Stepwise mutation of a minibinder against a Phytophthora DUF4219 domain-containing protein

Target, a DUF4219 domain-containing protein from Phytophthora (the sequence may be one domain of it): MMKWNSEKDFDGTNYTAWKTRVRAVMEANDLWDIATLRERPPRSGSRHDEDKFWHRERKAKAFLLETLTDDLVVSVGAKRYAYQVLEYLEQTYEAKTWGKSSGNA
Starting binder, a three-helix minibinder of 81 residues: SDDEEDDEGDDAEQRLWRKIYRIANQVLDRAAARGITDLEEIDRRLARLAAQNIDPDEYDLDEVLEDLRQLFENEIEEAAQ

Modelled complex:
Amino acid sequence: MMKWNSEKDFDGTNYTAWKTRVRAVMEANDLWDIATLRERPPRSGSRHDEDKFWHRERKAKAFLLETLTDDLVVSVGAKRYAYQVLEYLEQTYEAKTWGKSSGNA
Amino acid sequence: SDDEEDDEGDDAEQRLWRKIYRIANQVLDRAAARGITDLEEIDRRLARLAAQNIDPDEYDLDEVLEDLRQLFENEIEEAAQ
């Protein structure tokens, strides 16, 4: 099982550091290419290869969810694929981290 | 915003599968709303249909994706019977 430090969970405020740590863990476990769609479902008809791919796809998504606070887990709950979870978080939070505190006064 | 953000090396097949997953999720959401419960196996069959029926070099990707959506809907209708 991949290890993750829950004190580093993404809560919407530290996207770059969270993504850097997530990428490192997922690359070490051969899941980053699935999560970024650089590896796609196999075209050949081998049932074994398909089952291995979908097992890894489920692991990739499960790990991403483990790195999120409960509120964010709820927000991505309808996404079925690891890439969709990553895409949502990038679209929602990448820009927010740069401008969040400058307008607070 | 669309072209200038592919520095991570997105290729045509990656962009295509992004759209395929979006369609699959929409179709599977409708299947769940209809009470179909074996969605994990159906998801795998949709992915197989996509892998067997797409050509990432096809010039009219909108047509390919619409044909694929129809194949996915047909698969859901078969599962509902």
């Amino acid at each position: 099982m991949m290890k993750w430090n829950s004190e580093k969970d993404f809560d919407g405020t530290n996207y770059t550091a969270w993504k850097t740590r997530v990428r490192a863990v997922m690359e070490a476990n051969d899941l980053w290419d699935i999560a970024t769609l650089r590896e796609r479902p196999p075209r050949s008809g081998s049932r074994h290869d398909e089952d291995k791919f979908w097992h890894r796809e489920r692991k990739a998504k499960a790990f991403l969810l483990e790195t999120l606070t409960d509120d964010l887990v709820v927000s991505v709950g309808a996404k079925r694929y690891a890439y969709q979870v990553l895409e949502y978080l990038e679209q929602t939070y990448e820009a927010k981290t740069w401008g969040k505190s400058s307008g607070n006064a | 915003s669309d072209d200038e953000e592919d520095d991570e090396g997105d290729d045509a097949e990656q962009r295509l599968w992004r759209k395929i997953y979006r369609i699959a999720n929409q179709v599977l959401d409708r299947a769940a709303a209809r009470g179909i419960t074996d969605l994990e196996e159906i998801d795998r069959r949709l992915a197989r249909l996509a892998a067997q029926n797409i050509d990432p070099d096809e010039y009219d990707l909108d047509e390919v994706l619409e044909d694929l959506r129809q194949l996915f809907e047909n698969e859901i209708e078969e599962a509902a019977q």

The target's binding site combined positive charge with aromatic and nonpolar surface. Its loops supplied Leu37, Arg38, Arg40, Pro41, Arg43, Arg80 and Tyr81, and its helices Thr36, Arg47, Phe53, Trp54, Glu57, Arg58, Tyr83, Gln84 and Glu87. Every structure and every outcome below was computed by structure prediction; none was measured.

In the starting model, the binder's first helix made most of the contacts. Asp11 and Glu13 formed salt bridges with target arginines, Trp17 and Tyr21 packed around Leu37, and Asp29 paired with Arg80. The second helix reached Trp54 and Tyr81. Mutations were then tried in turn, each on the best design so far, which at first was the starting binder.

The first variant changed arginine 44 to alanine. This second-helix residue formed a salt bridge with the target's Asp51 and packed against Trp54. The variant was less likely to bind, by the model, and was not carried forward. Ala44 still met Trp54, and the binder's Arg48 picked up a salt bridge with Asp51, but the site had probably lost useful positive charge and side-chain bulk.

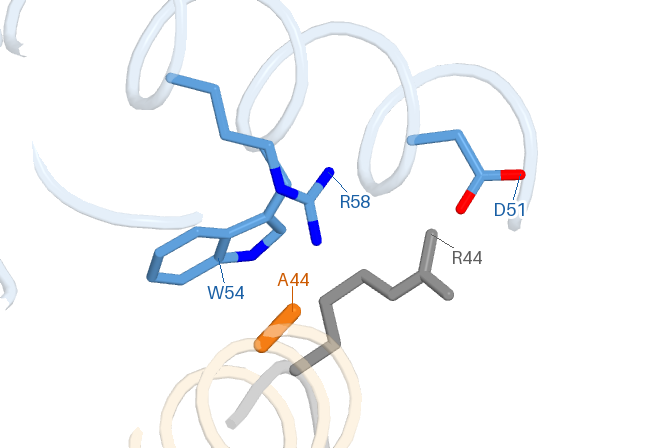
Arginine 44 to alanine, with the old side chain in gray, the new one in orange and target residues Asp51, Trp54 and Arg58 in blue. Throughout, dashed lines are the polar contacts of just the one model drawn; the discussion ignores those that don't recur across predictions.

Next came glutamate 40 to tryptophan, also on the second helix, where the glutamate only grazed the target's Arg58. Predicted binding was much weaker, and the starting binder remained the best design so far. The model found no reliable placement for this variant, so no new contacts can be described. A large, uncharged ring may have suited the space near Arg58 poorly.

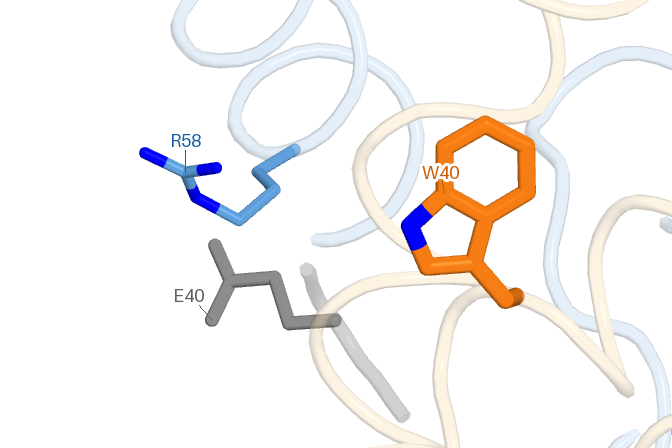
Glutamate 40 to tryptophan near the target's Arg58, with the variant laid onto the earlier design's pose.

The third variant carried alanine 51 to serine. Ala51, on the second helix, packed against the target's Arg43. The change was small, yet the variant scored far below the best design so far and was dropped. Its position on the target could not be modelled with confidence. Serine is more polar than alanine, but the contacts do not explain so large an effect.

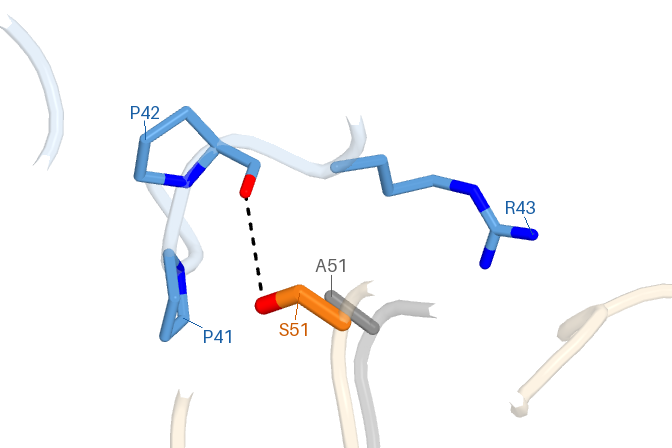
Alanine 51 to serine, shown with target residues Pro41, Pro42 and Arg43.

Glutamate 13 to methionine followed. On the first helix, Glu13 packed on the target's Arg40 and formed salt bridges with both Arg40 and Arg43. The mutation was predicted to destabilize the complex strongly, and it was not kept. No dependable pose emerged. The likely reason is the loss of a negative charge facing two arginines, which methionine cannot replace.

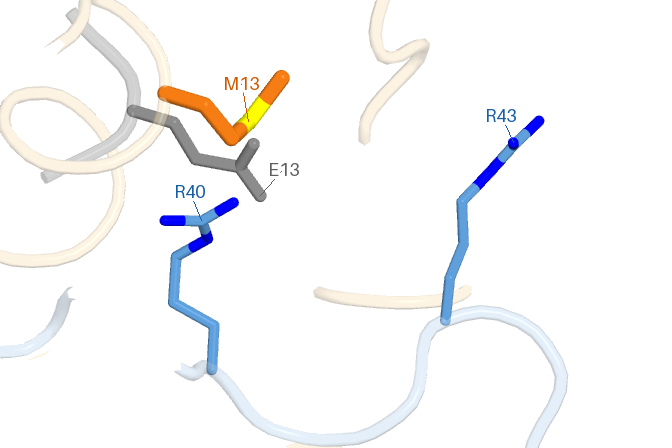
Glutamate 13 to methionine, shown with target residues Arg40 and Arg43.

Isoleucine 54 to tryptophan altered a binder loop, where the isoleucine lay at the edge of the interface and only brushed the target's Arg43. Predicted binding was sharply reduced, and the best design so far stood. The variant had no trustworthy placement from which to read contacts. Tryptophan's extra size may have been hard to fit here, though so slight an original contact leaves the cause uncertain.

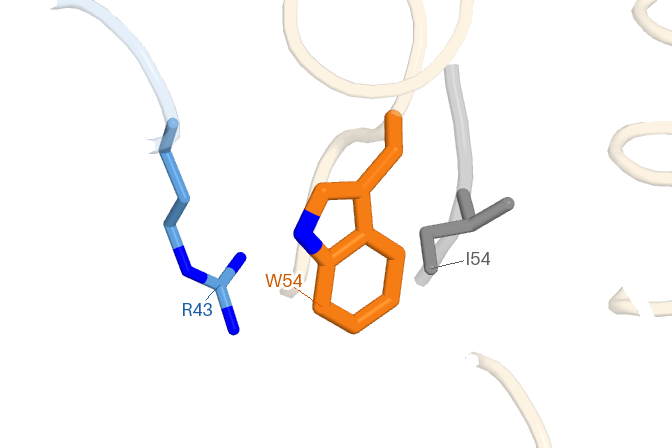
Isoleucine 54 to tryptophan, shown with the target's Arg43.

In the next variant, tyrosine 21 became arginine. Tyr21 sat on the first helix, packing on the target's Leu37 and Tyr81 while its backbone formed a hydrogen bond to Gln84. By the model, the variant was far less likely to bind, and it was set aside. Its pose was too uncertain to interpret. Arginine would have replaced an aromatic ring with positive charge in a region already rich in arginines, a probable mismatch.

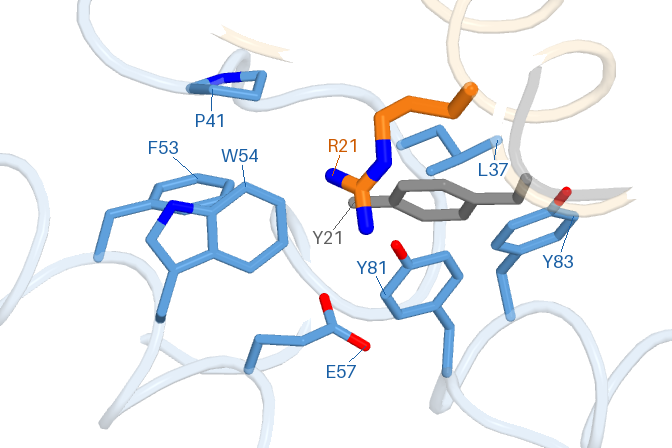
Tyrosine 21 to arginine, shown with target residues Leu37, Pro41, Phe53, Trp54, Glu57, Tyr81 and Tyr83.

Position 13 was then revisited with glutamate 13 to aspartate, which kept the negative charge on a shorter side chain. The original glutamate still paired with the target's Arg40 and Arg43. The variant scored below the best design so far and was not adopted. Asp13 held its packing and salt bridge with Arg40 but lost the one with Arg43, probably because of its shorter reach. New packing by the binder's Arg18 on Leu37 and Tyr21 on Trp54 did not make up the difference.

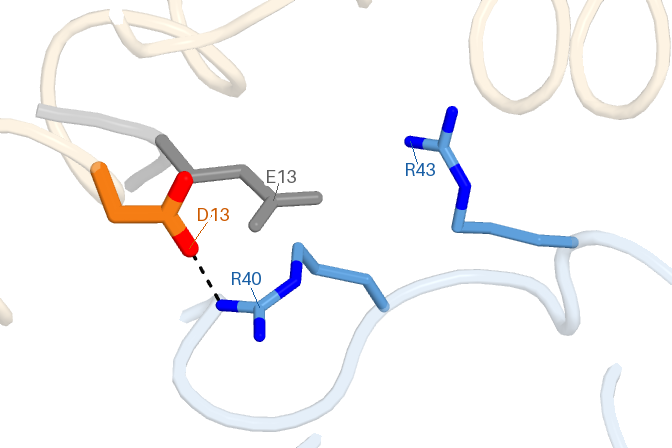
Glutamate 13 to aspartate, shown with target residues Arg40 and Arg43.

Tryptophan 17 to valine changed a first-helix residue that packed across the target's Leu37, Arg40 and Pro41. Predicted binding fell steeply, so tryptophan stayed. The model no longer placed the binder with confidence. Valine is much smaller and has no aromatic ring, so it probably left much of this surface uncovered.

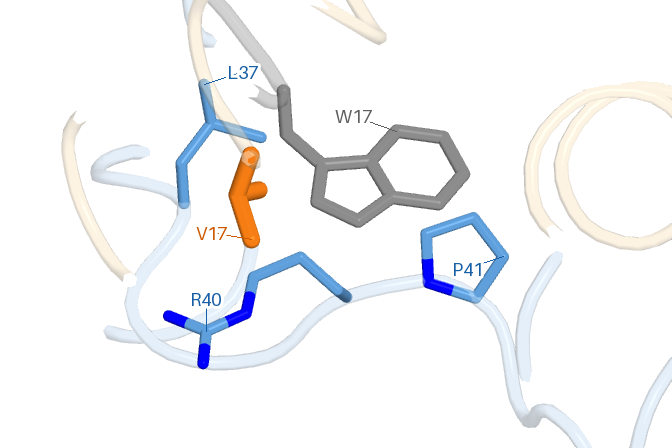
Tryptophan 17 to valine near target residues Leu37, Arg40 and Pro41, with the variant laid onto the earlier design's pose.

The following variant paired aspartate 10 to glutamate, on the first helix, with asparagine 74 to histidine, on the third. Asp10 lightly touched the target's Arg38, while Asn74 had no lasting target contact. Together they were predicted to destabilize the complex, and neither was carried forward. Glu10 lost the faint contact with Arg38, and His74 gained none. The contacts show no clear reason, and the two effects cannot be separated here.

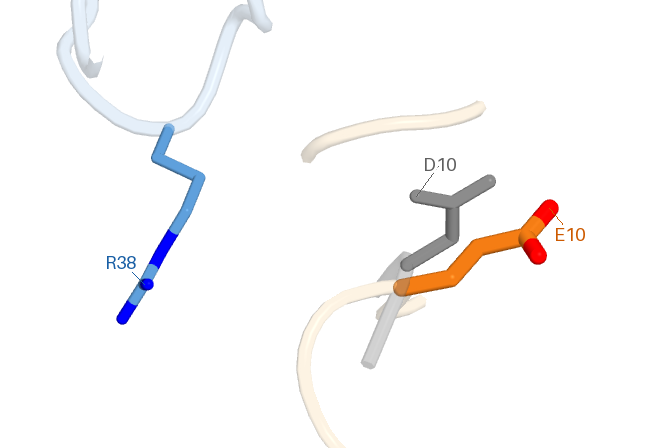
Aspartate 10 to glutamate, shown with the target's Arg38.

Phenylalanine 72 to leucine and isoleucine 76 to leucine were combined on the third helix. Neither original residue had a steady contact with the target. The variant was far less likely to bind, by the model, and the starting binder was retained. It, too, lacked a reliable pose. With no target contacts at either position, the interface offers no explanation, and the two mutations cannot be judged apart.

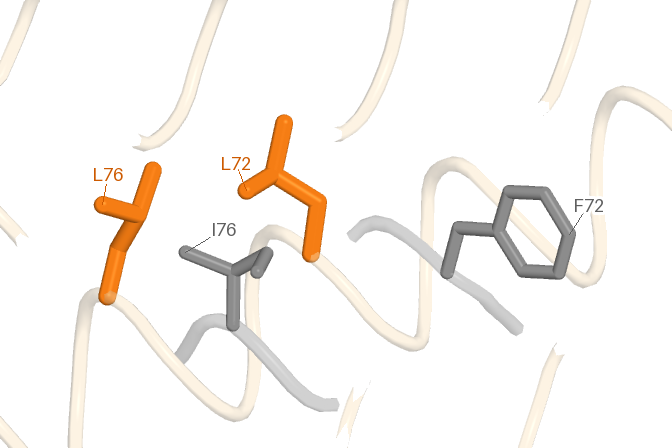
Phenylalanine 72 to leucine and isoleucine 76 to leucine, with the variant laid onto the earlier design's pose and no target residue close enough to be drawn.

Aspartate 43 to phenylalanine came next. Asp43, on the second helix, packed against the target's Tyr81 and shared a hydrogen bond with it. Predicted binding was much weaker, and the mutation was rejected. No settled arrangement of the complex was obtained. Phenylalanine could not have kept a side-chain hydrogen bond to Tyr81, which may be part of the reason.

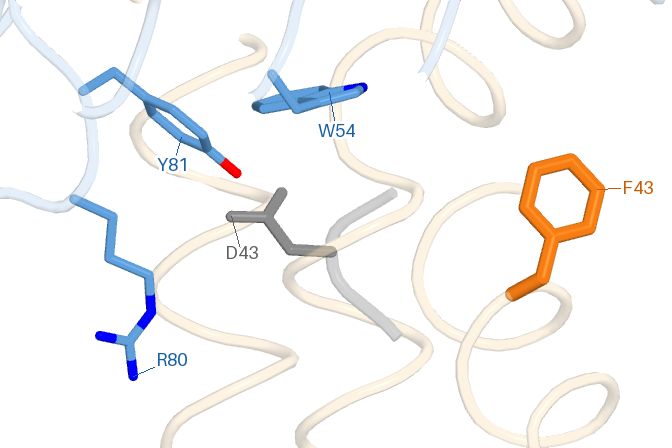
Aspartate 43 to phenylalanine near target residues Trp54, Arg80 and Tyr81, with the variant laid onto the earlier design's pose.

Another double variant joined asparagine 25 to serine on the first helix with glutamine 70 to leucine on the third. The Asn25 side chain formed hydrogen bonds to the target backbone at Ala78 and Arg80 and packed on Arg80 and Gln84; Gln70 had no steady target contact. Predicted binding was improved, and both mutations were carried forward as the new best design so far. Ser25 packed on Arg80 and formed a hydrogen bond to Gln84, while the binder's Asp43 now packed on Trp54. Serine, though smaller, was evidently still able to make a polar contact, but the gain cannot be assigned to either mutation.

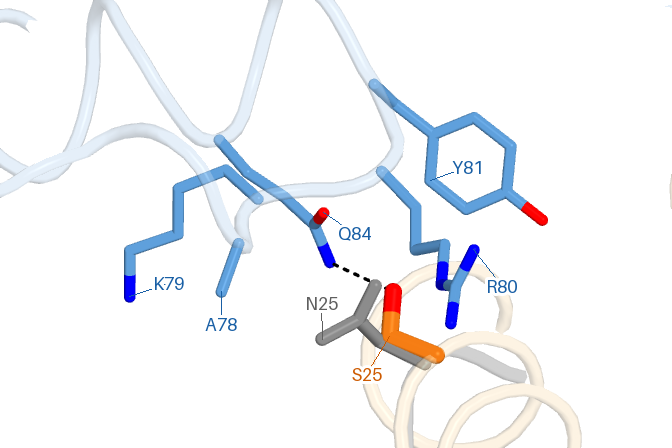
Asparagine 25 to serine, shown with target residues Ala78, Lys79, Arg80, Tyr81 and Gln84.

Glutamate 8 to tryptophan and leucine 39 to phenylalanine were then introduced together. Glu8, on the first helix, had no steady target contact, and second-helix Leu39 only skimmed the target's Arg80. The variant scored far below the best design so far, and both changes were discarded. Its predicted position was not dependable. Two larger aromatic side chains may have been difficult to accommodate, but the sparse original contacts do not settle the matter.

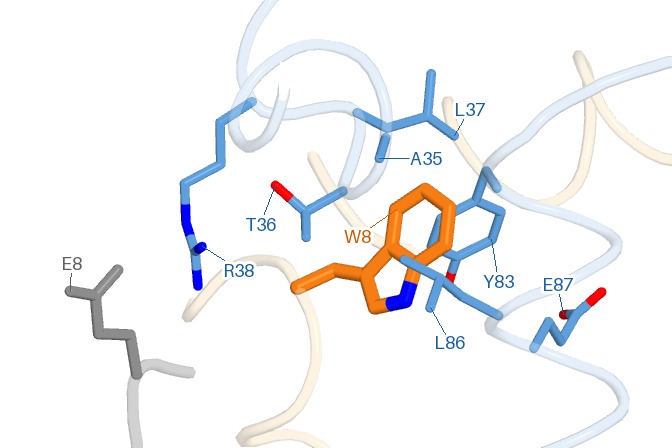
Glutamate 8 to tryptophan near target residues Ala35, Thr36, Leu37, Arg38, Tyr83, Leu86 and Glu87, with the variant laid onto the earlier design's pose.

Asparagine 74 to histidine was next tried alone, at a third-helix position that still had no steady target contact. Predicted binding was stronger, and the variant became the best design so far. The binder shifted on the target: His74 and Leu71 now packed on Trp54, and Asp67 packed on Arg43 and formed a salt bridge with it. Contacts from Ala24 to Tyr81, Ser25 to Arg80 and Glu40 to Arg58 were lost. Histidine's aromatic ring probably suited Trp54, a contact absent when this mutation was paired with glutamate 10 in the starting binder.

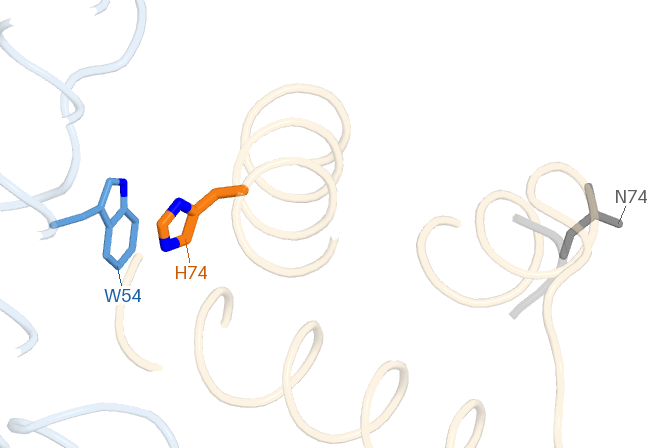
Asparagine 74 to histidine, shown with the target's Trp54 and the old binder laid onto the new pose.

Two first-helix changes followed, glutamate 8 to arginine and glutamine 14 to aspartate. In the shifted pose Glu8 packed on and formed a salt bridge with the target's Arg38, while the Gln14 side chain formed a hydrogen bond to the backbone of Thr36 and packed on Leu37. The pair was predicted to destabilize the complex strongly and was abandoned. Arg8 had no steady contact; Asp14 formed salt bridges with Arg38 and Arg40 but gave up its earlier contacts. Binder Leu70 also packed on Arg43. Placing positive charge near Arg38 was probably unfavorable, though the shares of the two mutations remain unknown.

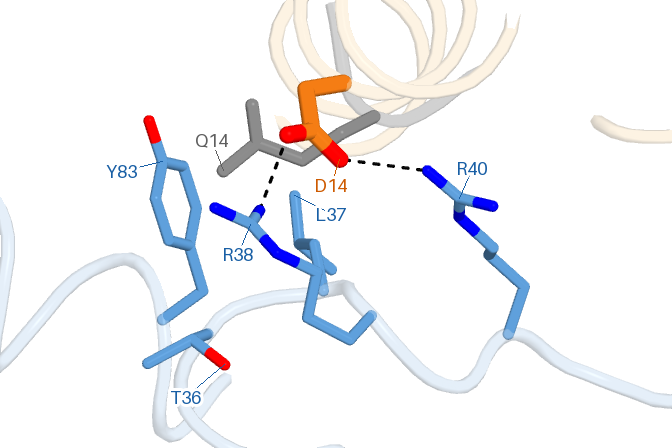
Glutamine 14 to aspartate, shown with target residues Thr36, Leu37, Arg38, Arg40 and Tyr83.

The next variant combined aspartate 2 to alanine, in the leading loop, with histidine 74 to proline. Asp2 lay near the target's Glu90, a like charge, and His74 packed on Trp54. By the model, the variant was far less likely to bind, so both original residues were kept. Neither new residue held a steady target contact. The pose moved again, losing the Asp67 and Leu71 contacts but regaining those of Ala24 with Tyr81 and Glu40 with Arg58. Loss of the aromatic ring at position 74 may have contributed, but the mutations were not tested separately.

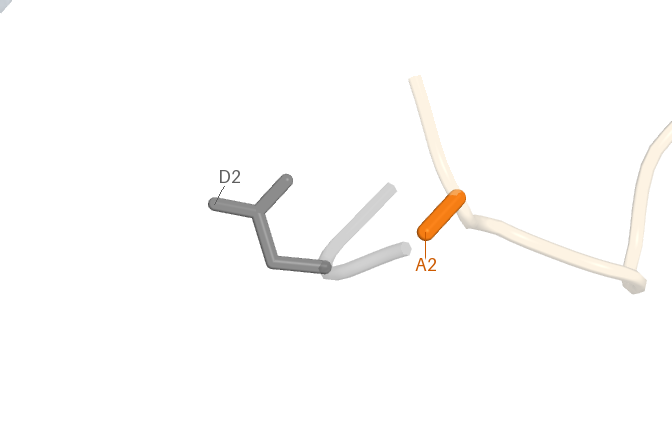
Aspartate 2 to alanine, with the old binder laid onto the new pose and no target residue close enough to be drawn.

The last variant joined glutamate 13 to methionine with arginine 22 to aspartate, both on the first helix. Glu13 packed on the target's Arg40 and formed a salt bridge with Arg43; Arg22 just reached Gln84. Predicted binding was improved, and both changes were carried forward. Met13 kept the packing on Arg40, Asp22 made only the same marginal contact, and Asp10 and Asp11 gained salt bridges with Arg38. Methionine 13 alone had scored far lower in the starting binder. Here Asp67 already paired with Arg43, which may have made Glu13 less necessary, but the contribution of Asp22 is unresolved.

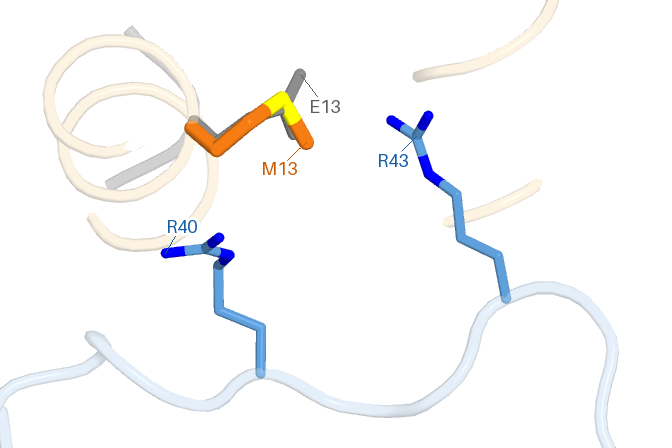
Glutamate 13 to methionine, shown with target residues Arg40 and Arg43.

This last variant was the best design overall, and its predicted binding was far stronger than that of the starting binder: SDDEEDDEGDDAMQRLWRKIYDIASQVLDRAAARGITDLEEIDRRLARLAAQNIDPDEYDLDEVLEDLRLLFEHEIEEAAQ

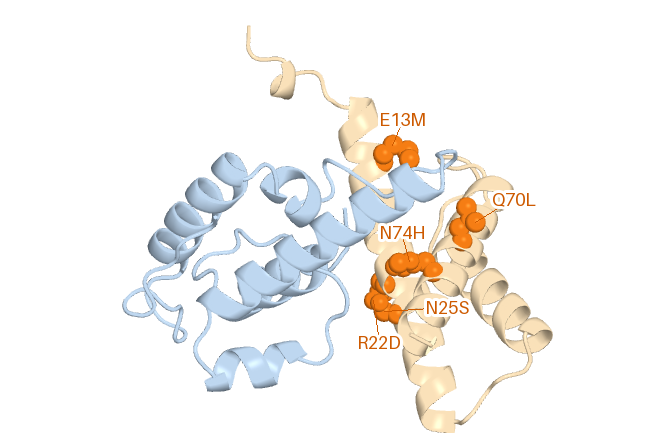
The whole final complex, with the target in pale blue, the binder in pale orange and the side chains that differ from the start as orange spheres.

The predictions favor a binder that brings negative charge to the target's arginines and aromatic or nonpolar side chains to the surfaces between them. In the final model, Asp10 and Asp11 paired with Arg38, Asp10 also with Arg40, Asp29 with Arg80, Glu63 and Asp67 with Arg43, Glu77 with Arg47, and Glu78 with Arg58. Trp17 and Tyr21 covered the area around Leu37 and Pro41; valine at the first position and arginine at the second were strongly disfavored. Leu71 and His74 packed on Trp54, and Gln14 held the Thr36 backbone.

Some lessons depend on context. Methionine 13 was favored only in the later pose and alongside Asp22, histidine 74 only without Glu10 and after the earlier changes, and serine 25 only together with Leu70. The second helix made no listed contact in the final model, so its results, all from the earlier pose, may not carry over. Even so, the predictions advise against adding large aromatic residues at positions 40, 43 and 54 without support from the rest of the interface, and against placing positive charge beside the target's arginines.